# Refining a nanobody against a DUF4240 domain

The binder, a nanobody, covers a patch of helices and loops on a DUF4240 domain-containing protein from Streptomycetaceae, where acidic side chains lie among aromatic and aliphatic ones.

Target sequence: MGPEHIPEWFWQAMEAARPRLAALESWLGAQPRQVVEDFALAHEAAQDALADPAEGVRVDGETWSEDSTEDLCRWVVGQGREFWQAVVAGELTPEAAARRYLDGADPWDEEVADPRHRGYQSTGFLAHGVYRSRFGEDLDERLDRRR

Starting binder: QVQLVESGGGLVQPGGSLRLSCAASGFTRLSFIKHILGWFRQAPGQGLEAVAAIGGSGRNTYYADSVKGRFTISRDNSKNTLYLQMNSLRAEDTAVYYCAAVDRYRTFTEENIDYWGQGTLVTVSS

Modelled complex:
């Protein structure tokens, strides 16, 4: 799925649930298997439009690791379509987006309520947890088989 | 090399207040936000108790029931520093307080902690 074909329902699902991550999780929990898979693919396509994680984002003279650049990209998609489009269009540089990420702003207010019981969650990981819970299968392995 | 160094402990009367700090060195700003931070305490003759924890964004927190409403955890990601504001202190709050950090993809439990501070003693006594 290419970035020009990110479906409108993907952004609509994100906006309808925002700021409640639990609402997005519940929505995915009610969707057909194919929709959960397509949500993950759309999120990945949106991330891929932002940067090549292997090249790393450059901030204050330092190049971020692949993993950290991937985290930034997931966070940008989680900010919603307008913010994402501003970065894709070059209206906001990846470096500027990274600075906002470091400031800790997050439009989703239902991260793990108790850090002793569940680690960090983002819109970029939500489908994976839902898929395993509902279908007993690893989503990344399933998507790799489709390719 | 990551180090966590607590400060602000001491002797205080019941009902008093104290503010603990934990300075984290060896973290980049980026790596700091990728850790859950928090405080454990150990009273004489007791095991470790998780007192409070805070996620990288500062939005998700945990407080032990014994300290809710009296203690406030916070973090300053621009300074790589964790804080614990302790108000309305009681004799049973007497303990060594340890700063602790764990990778954000794990949970803030004793067995998962990646980095421990050396501890700072808080004594609440008349």
């Amino acid at each position: 799925m290419g970035p020009e074909h990110i479906p409108e329902w993907f952004w609509q699902a994100m906006e309808a649930a925002r700021p409640r991550l639990a609402a997005l999780e519940s929505w995915l929990g009610a969707q057909p298997r194919q929709v959960v898979e397509d949500f993950a693919l759309a999120h990945e396509a949106a991330q891929d439009a932002l940067a090549d994680p292997a090249e790393g984002v450059r901030v204050d003279g330092e190049t971020w690791s692949e993993d950290s650049t991937e985290d930034l990209c997931r966070w940008v998609v989680g900010q919603g379509r307008e913010f994402w489009q501003a970065v894709v269009a070059g209206e906001l540089t990846p470096e500027a987006a990274a600075r906002r990420y470091l400031d800790g702003a997050d439009p989703w207010d239902e991260e793990v309520a108790d850090p002793r019981h569940r680690g960090y969650q983002s819109t970029g990981f939500l489908a994976h947890g839902v898929y395993r819970s509902r279908f007993g299968e690893d989503l990344d392995e399933r998507l790799d088989r489709r390719r | 090399q990551v180090q966590l160094v607590e400060s602000g402990g001491g002797l205080v009367q019941p009902g008093g207040s104290l503010r603990l700090s934990c300075a984290a060195s060896g973290f980049t700003r980026l790596s700091f936000i990728k850790h859950i931070l928090g405080w454990f305490r150990q009273a004489p003759g007791q095991g470790l108790e998780a007192v409070a924890a805070i996620g990288g964004s500062g939005r998700n927190t945990y407080y032990a029931d014994s300290v809710k409403g009296r203690f406030t955890i916070s973090r300053d990601n621009s300074k790589n520093t964790l804080y614990l504001q302790m108000n309305s202190l009681r004799a049973e709050d007497t303990a060594v307080y340890y700063c602790a950090a764990v990778d954000r993809y794990r949970t803030f439990t004793e067995e998962n902690i990646d980095y421990w501070g050396q501890g700072t003693l808080v004594t609440v006594s008349s």

Residues are numbered sequentially along each chain, not by an antibody scheme. The binder's CDR1 loop sits by the target's Trp64, Asp71 and Leu102, CDR2 follows the loop around Glu111, and CDR3 reaches Pro115 and Tyr120. All structures and outcomes here are computed, not measured. Each mutant is built on, and compared with, the best design so far.

## 1. R104K/T107E

The binder's Arg104 forms a salt bridge with target Asp71 and hydrogen-bonds to Tyr101 and Tyr120, while its Thr107 rests on target Arg116, His117 and Arg118. Our model suggests that R104K/T107E does not appreciably affect recognition of the target, so the starting design stays. No reliable pose emerges to explain why.

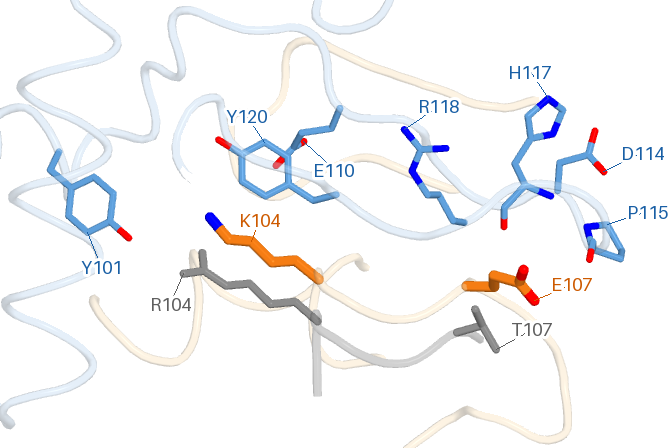
R104K/T107E near target Tyr101, His117 and Tyr120, with old side chains gray, new ones orange and target residues blue. Throughout, dashed lines are the polar contacts of just the one model drawn; the text counts only contacts that most of the models share.

## 2. N60S/Y105E

In CDR2, Asn60 touches target Glu111 and hydrogen-bonds to the Val112 backbone. In CDR3, Tyr105 hydrogen-bonds to target Asp71 and lies against Tyr120 and Phe125. The predicted outcome of N60S/Y105E is a gain in binding, and both replacements are kept.

The new Ser60 bonds to the target's Ala113 backbone, while Glu105 only grazes Tyr120. Serine may fit this loop better, though neither replacement is tested alone.

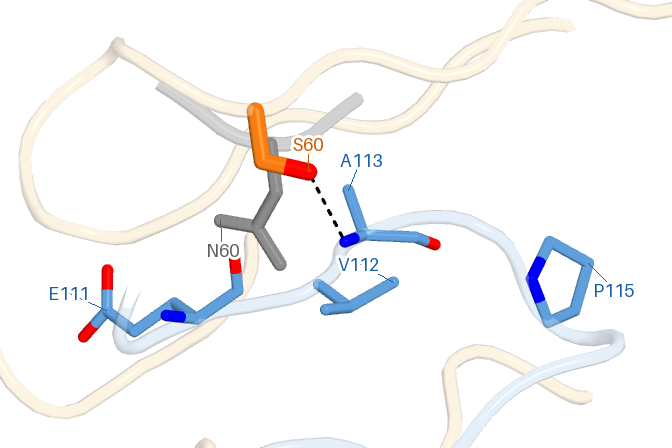
N60S beside target Glu111, Val112 and Ala113.

## 3. L30F/S60A

The binder's Leu30 nestles among target Trp64, Tyr101 and Leu102, and its Ser60 bonds to the Ala113 backbone. Once L30F/S60A is introduced, the nanobody is predicted to bind far more weakly, and the pair is dropped. The pose is uncertain, but phenylalanine may crowd the hydrophobic patch, and alanine lacks serine's hydroxyl.

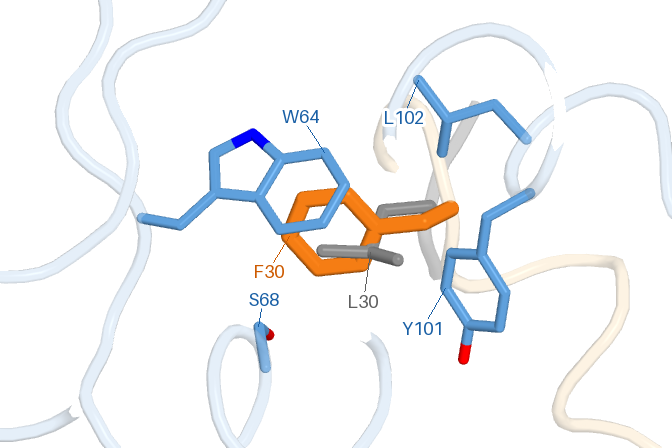
L30F among target Trp64, Tyr101 and Leu102.

## 4. E105R/T107G

In CDR3, Glu105 brushes target Tyr120 and Thr107 leans on target His117. Our model suggests that E105R/T107G hinders recognition, so it is set aside. There is no dependable pose to interpret, although glycine could make the loop too flexible.

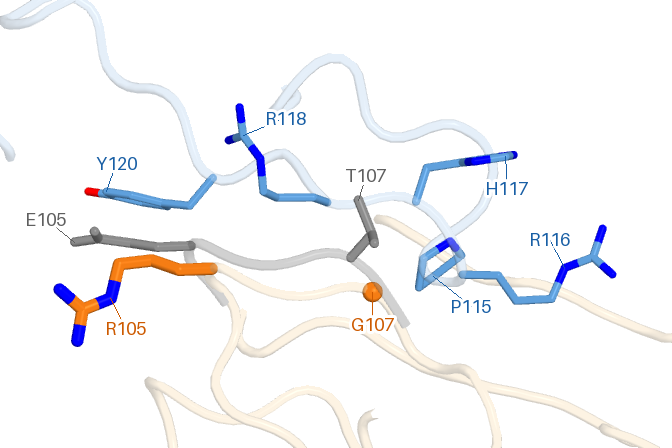
E105R/T107G near target His117 and Tyr120.

## 5. L30F/T107S

The binder's Leu30 contacts target Trp64, Tyr101 and Leu102, and its Thr107 meets His117. The computed outcome of L30F/T107S is a large loss of binding, and neither replacement is kept. The mutant cannot be placed with confidence, but a second setback involving Phe30 casts suspicion on the ring.

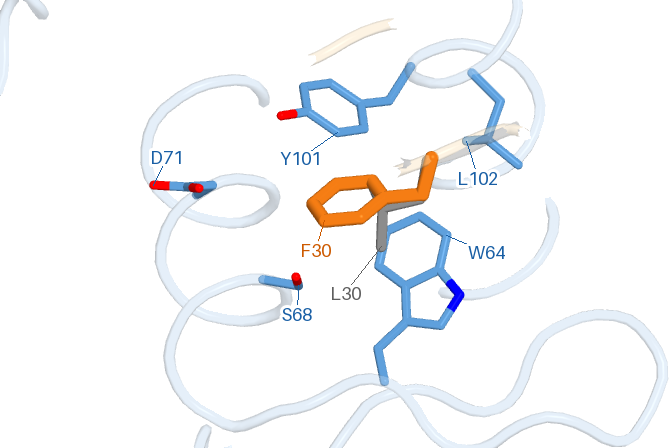
L30F, laid onto the earlier design's pose, near target Trp64, Tyr101 and Leu102.

## 6. K34D/T61Q

The binder's Lys34 hydrogen-bonds to target Ser68 and pairs with Asp71, while its Thr61 skims Ala113. With K34D/T61Q, the nanobody is expected to become a much weaker binder, and the mutant is discarded. No trustworthy pose results, but aspartate would plausibly turn attraction to the target's Asp71 into repulsion.

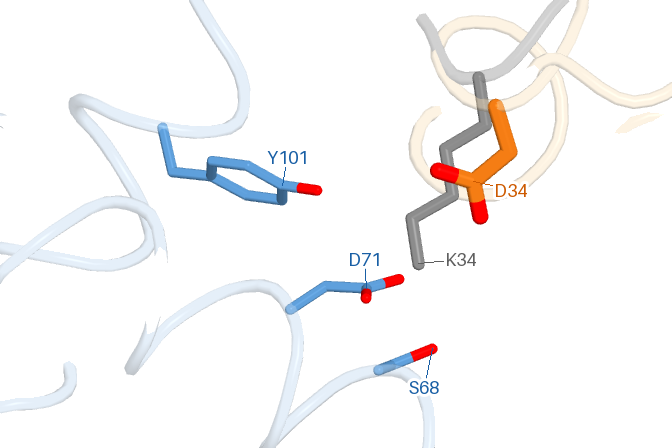
K34D beside target Ser68 and Asp71.

## 7. L30Y/R104V

The binder's Leu30 occupies the patch around target Trp64, and its Arg104 links target Asp71 and Tyr120. Our model suggests that L30Y/R104V severely hinders recognition, so both old residues stay. The pose is unresolved. Tyrosine may be too bulky, and valine cannot form a salt bridge.

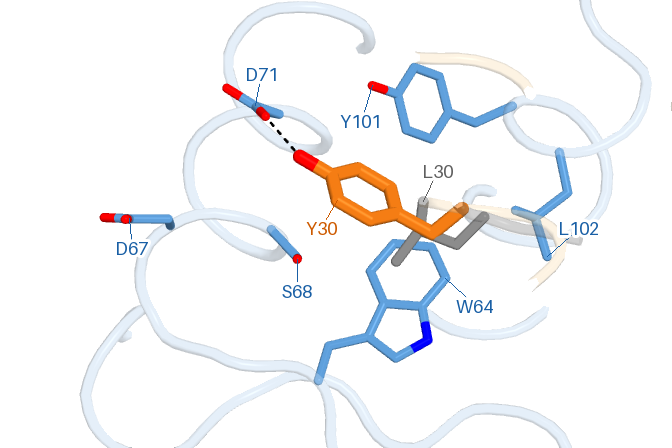
L30Y near target Trp64, Tyr101 and Leu102.

## 8. L30F/R104N

The same binder residues change: Leu30, against the hydrophobic patch, and Arg104, paired with target Asp71. The modelled outcome of L30F/R104N is a steep loss of binding, and the pair is rejected. Again no firm pose is available, and the added ring cannot be separated from the missing charge.

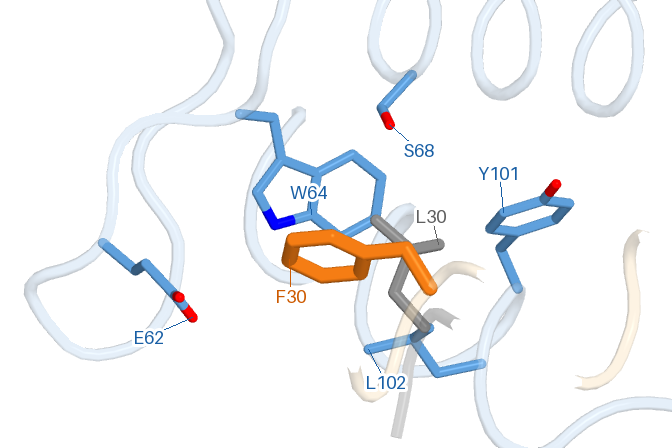
L30F near target Glu62, Trp64 and Leu102.

## 9. S57K/T107K

The backbone of binder Ser57 hydrogen-bonds to target Glu111, and binder Thr107 rests on His117. Once S57K/T107K is introduced, the nanobody is predicted to bind more tightly, and it becomes the best design so far.

Lys57 forms a salt bridge with target Asp106, lies against Tyr101 and bonds to that residue's backbone. Lys107 only skims target Pro115 to His117, and binder Leu30 loses contact with Tyr101. The richer contacts make Lys57 the likelier contributor.

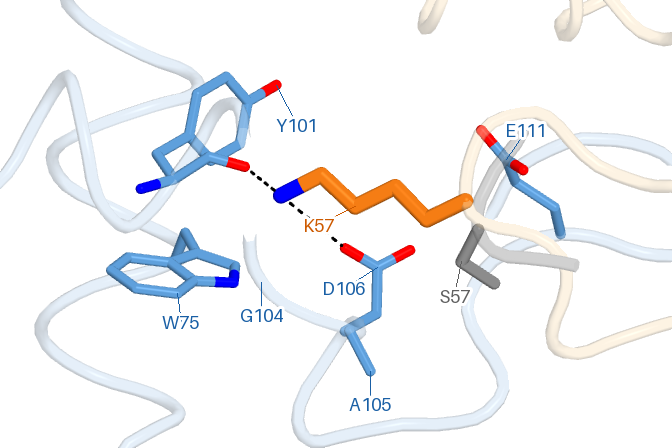
S57K among target Tyr101, Asp106 and Glu111.

## 10. L30F/Y62F

The binder's Leu30 now touches target Trp64, Ser68 and Leu102, while its Tyr62 covers Ala113, Asp114 and Pro115. Our model suggests that L30F/Y62F greatly hinders recognition, and it is not retained. Although no pose is credible, every mutant with a ring at position 30 has fared badly, which points to limited room.

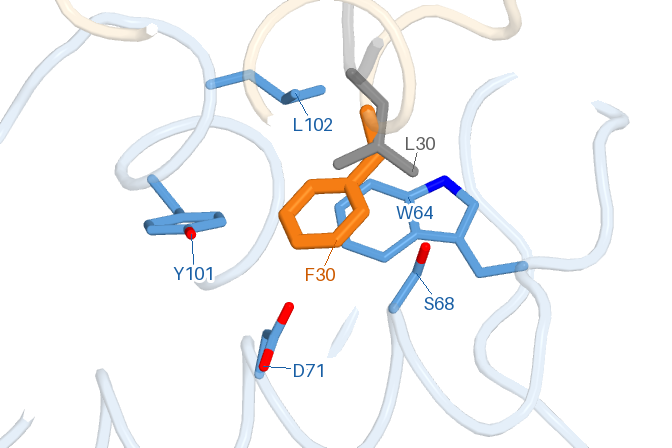
L30F beside target Trp64, Ser68 and Leu102.

## 11. K57N/E105R

The binder's Lys57 engages target Tyr101 and Asp106, and its Glu105 lies against Tyr120. The predicted outcome of K57N/E105R is a large loss of binding, so the design is unchanged.

Asn57 merely contacts target Gly104, and Arg105 grazes target Gly119 and Tyr120. Asparagine, short and neutral, probably cannot stand in for lysine's reach and charge.

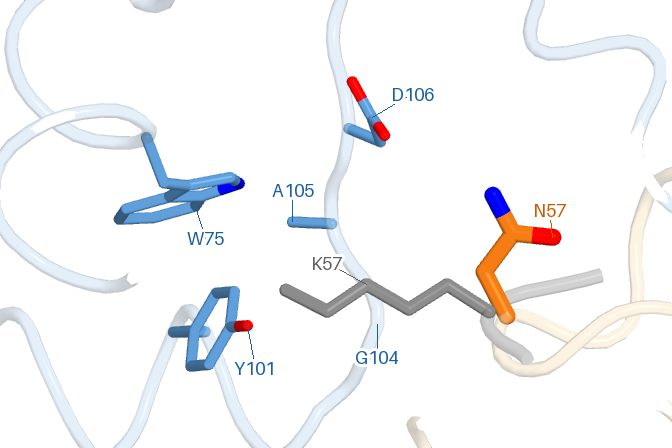
K57N near target Tyr101, Gly104 and Asp106.

## 12. R29K/S60N

The binder's Arg29 pairs with target Asp103 and bonds to the Leu102 backbone. Its Ser60 touches target Val112 and bonds to the Glu111 and Ala113 backbones. With R29K/S60N, predicted binding becomes far weaker, and both are dropped.

Lys29 retains only packing against target Leu102, and Asn60 contacts only target Glu111. Lost polar interactions at either site could be responsible.

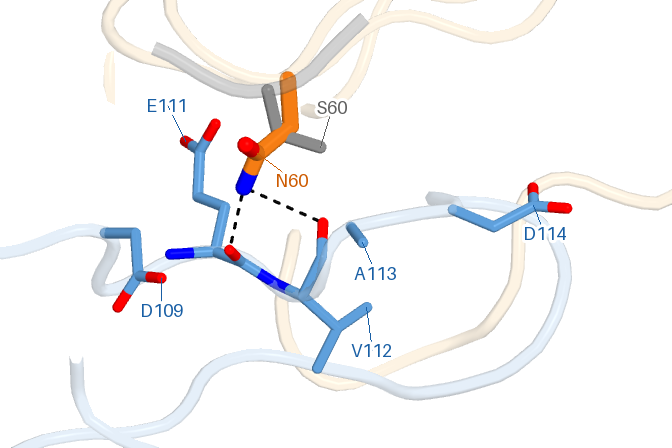
S60N beside target Glu111, Val112 and Ala113.

## 13. K57S/S60N

In CDR2, Lys57 holds target Tyr101 and Asp106, while Ser60 follows target Glu111 to Ala113. Our model suggests that K57S/S60N hinders recognition, so neither reversion is adopted.

Ser57 touches target Asp106 without a salt bridge, Asn60 moves to target Glu110, and binder Tyr62 loses Ala113. CDR2 appears less well anchored.

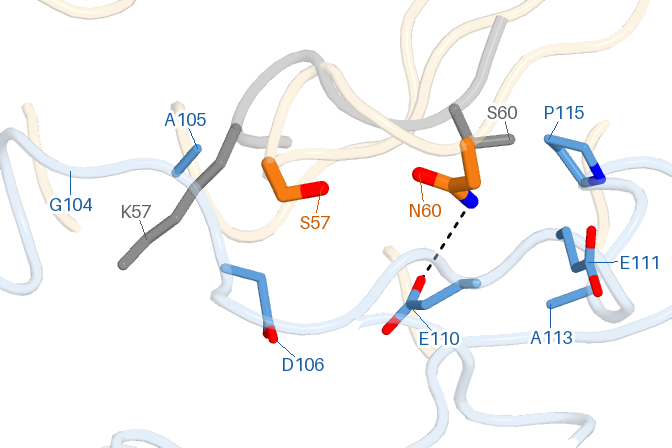
K57S/S60N near target Asp106, Glu110 and Ala113.

## 14. L37M/E105V

The binder's Leu37 has no consistent target contact, and its Glu105 rests on Tyr120. The computed outcome of L37M/E105V is a gain in binding, and both replacements carry forward.

Met37 also lacks a steady partner, and Val105 only brushes target Tyr120, so local contacts do not explain the gain. Elsewhere, binder Thr28 meets target Glu62, and binder Arg104 bonds to Tyr101. Binder Lys57 trades packing against Tyr101 for a bond to the target's Gly104 backbone. The benefit may be indirect.

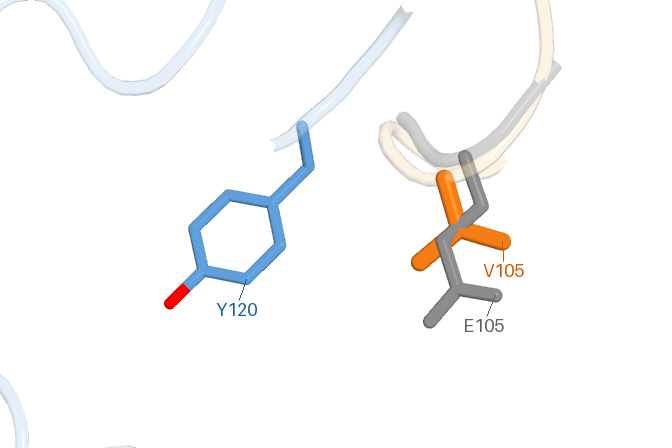
E105V beside target Tyr120.

## 15. S60N/K107G

The binder's Ser60 touches target Val112 and bonds to the Ala113 backbone, while its Lys107 leans on Pro115. Once S60N/K107G is introduced, the nanobody is expected to bind much more weakly, and the pair is discarded.

Asn60 bonds to the target's Glu111 and Val112 backbones instead, and Gly107 skims target Pro115 to Arg118. Other contacts form around Pro115 and Arg116, but binder Thr28 leaves Glu62 and binder Lys57 loses its bonds to Tyr101 and Gly104. Asparagine may seat CDR2 less favorably, though glycine could share the blame.

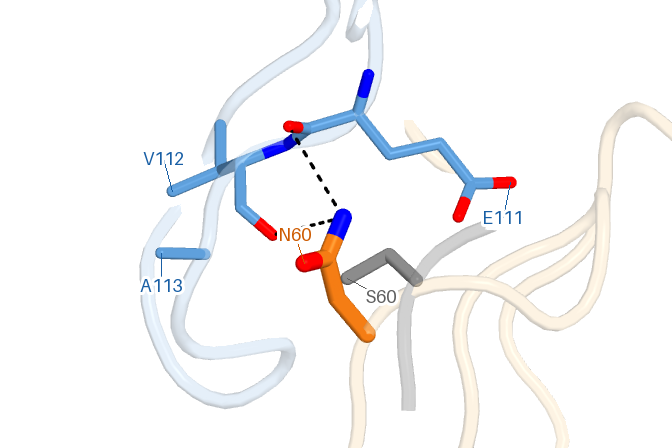
S60N against target Glu111, Val112 and Ala113.

## 16. R29F/K34V

The binder's Arg29 touches target Leu102 and pairs with Asp60 and Asp103, near the target's like-charged Arg99. Binder Lys34 engages Ser68 and Asp71. Our model suggests that R29F/K34V strongly hinders recognition, so it is rejected. The pose is indeterminate, but stripping CDR1 of these salt bridges is a likely cause.

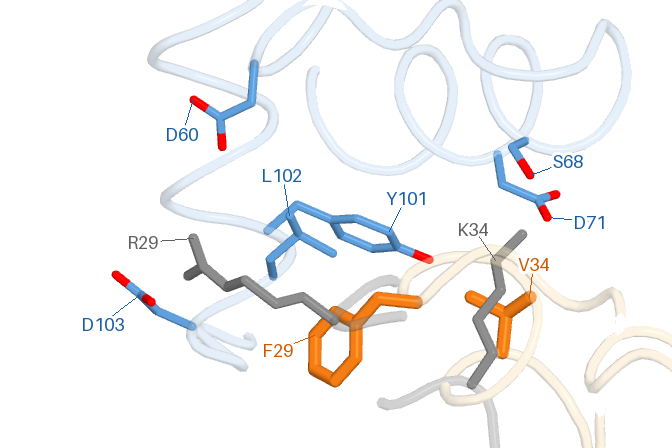
R29F/K34V near target Asp60, Asp71 and Asp103.

## 17. K57N/K107T

The binder's Lys57 pairs with target Asp106 and bonds to the Tyr101 and Gly104 backbones, while its Lys107 contacts Pro115. The predicted outcome of K57N/K107T is a large loss of binding, and both lysines stay.

The binder shifts, bringing Asn57 to target Glu110 and Thr107 onto target Arg116 to Arg118. This is consistent with Lys57 holding CDR2 in place.

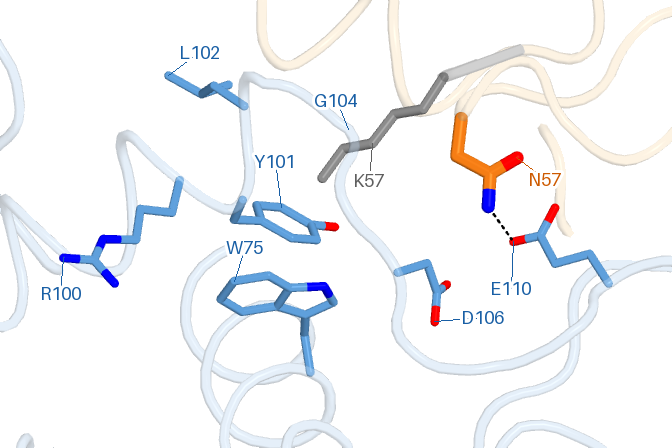
K57N with target Tyr101, Asp106 and Glu110.

## 18. R29K/R59S

The binder's Arg29 bridges target Asp60 and Asp103 close to Arg99, and its Arg59 bonds to the Asp106 backbone. With R29K/R59S, the nanobody is predicted to become a tighter binder, and both replacements are kept.

Lys29 keeps target Leu102 and Asp103 without the close approach to Arg99. Ser59 grazes target Glu111, and binder Lys34 adds packing against Asp71. Reduced repulsion may help, but Lys29 lacked its salt bridge in mutant 12, so its value probably depends on context.

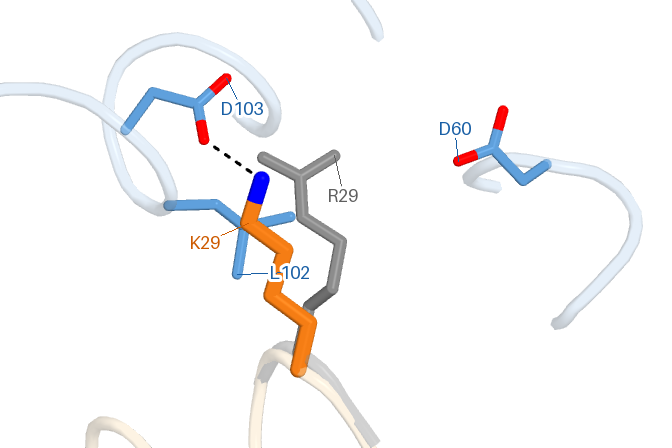
R29K near target Asp60, Leu102 and Asp103.

## What this target wants from a binder

The best design overall carries R29K/L37M/S57K/R59S/N60S/Y105V/T107K. It has a confidently modelled interface and is predicted to bind far better than the starting nanobody.

Final binder: QVQLVESGGGLVQPGGSLRLSCAASGFTKLSFIKHIMGWFRQAPGQGLEAVAAIGGKGSSTYYADSVKGRFTISRDNSKNTLYLQMNSLRAEDTAVYYCAAVDRVRKFTEENIDYWGQGTLVTVSS

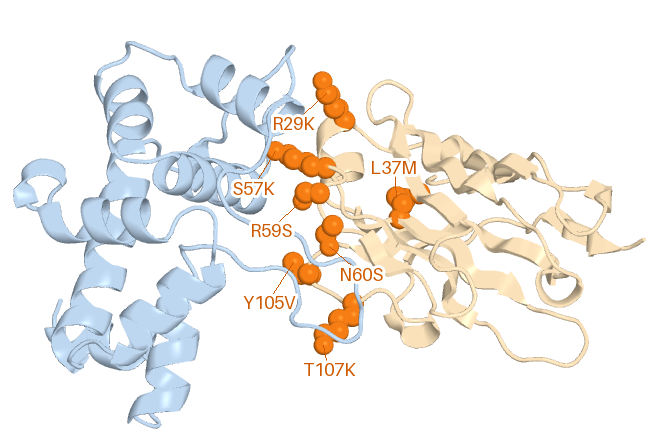
The whole final complex, with the target pale blue, the binder pale orange and side chains that differ from the start as orange spheres.

Because replacements come in pairs, preferences at single positions are inferences. The predictions favor long, positive side chains facing the target's aspartates: binder Lys34 and Arg104 at Asp71, Lys57 at Asp106, and lysine or arginine at position 29 beside Asp103.

They also favor aliphatic Leu30 and Ile33 against target Leu102, and Tyr62 over target Ala113 to Pro115. A small Ser60 can bond to the target's Ala113 backbone, while Lys107 rests on Pro115 and bonds to the His117 backbone. Binder positions 59 and 105 seem to need little contact.

The predictions argue against aromatic rings at binder position 30, asparagine at 60, arginine at 105, glycine at 107, and removing the positive charges that meet the target's aspartates.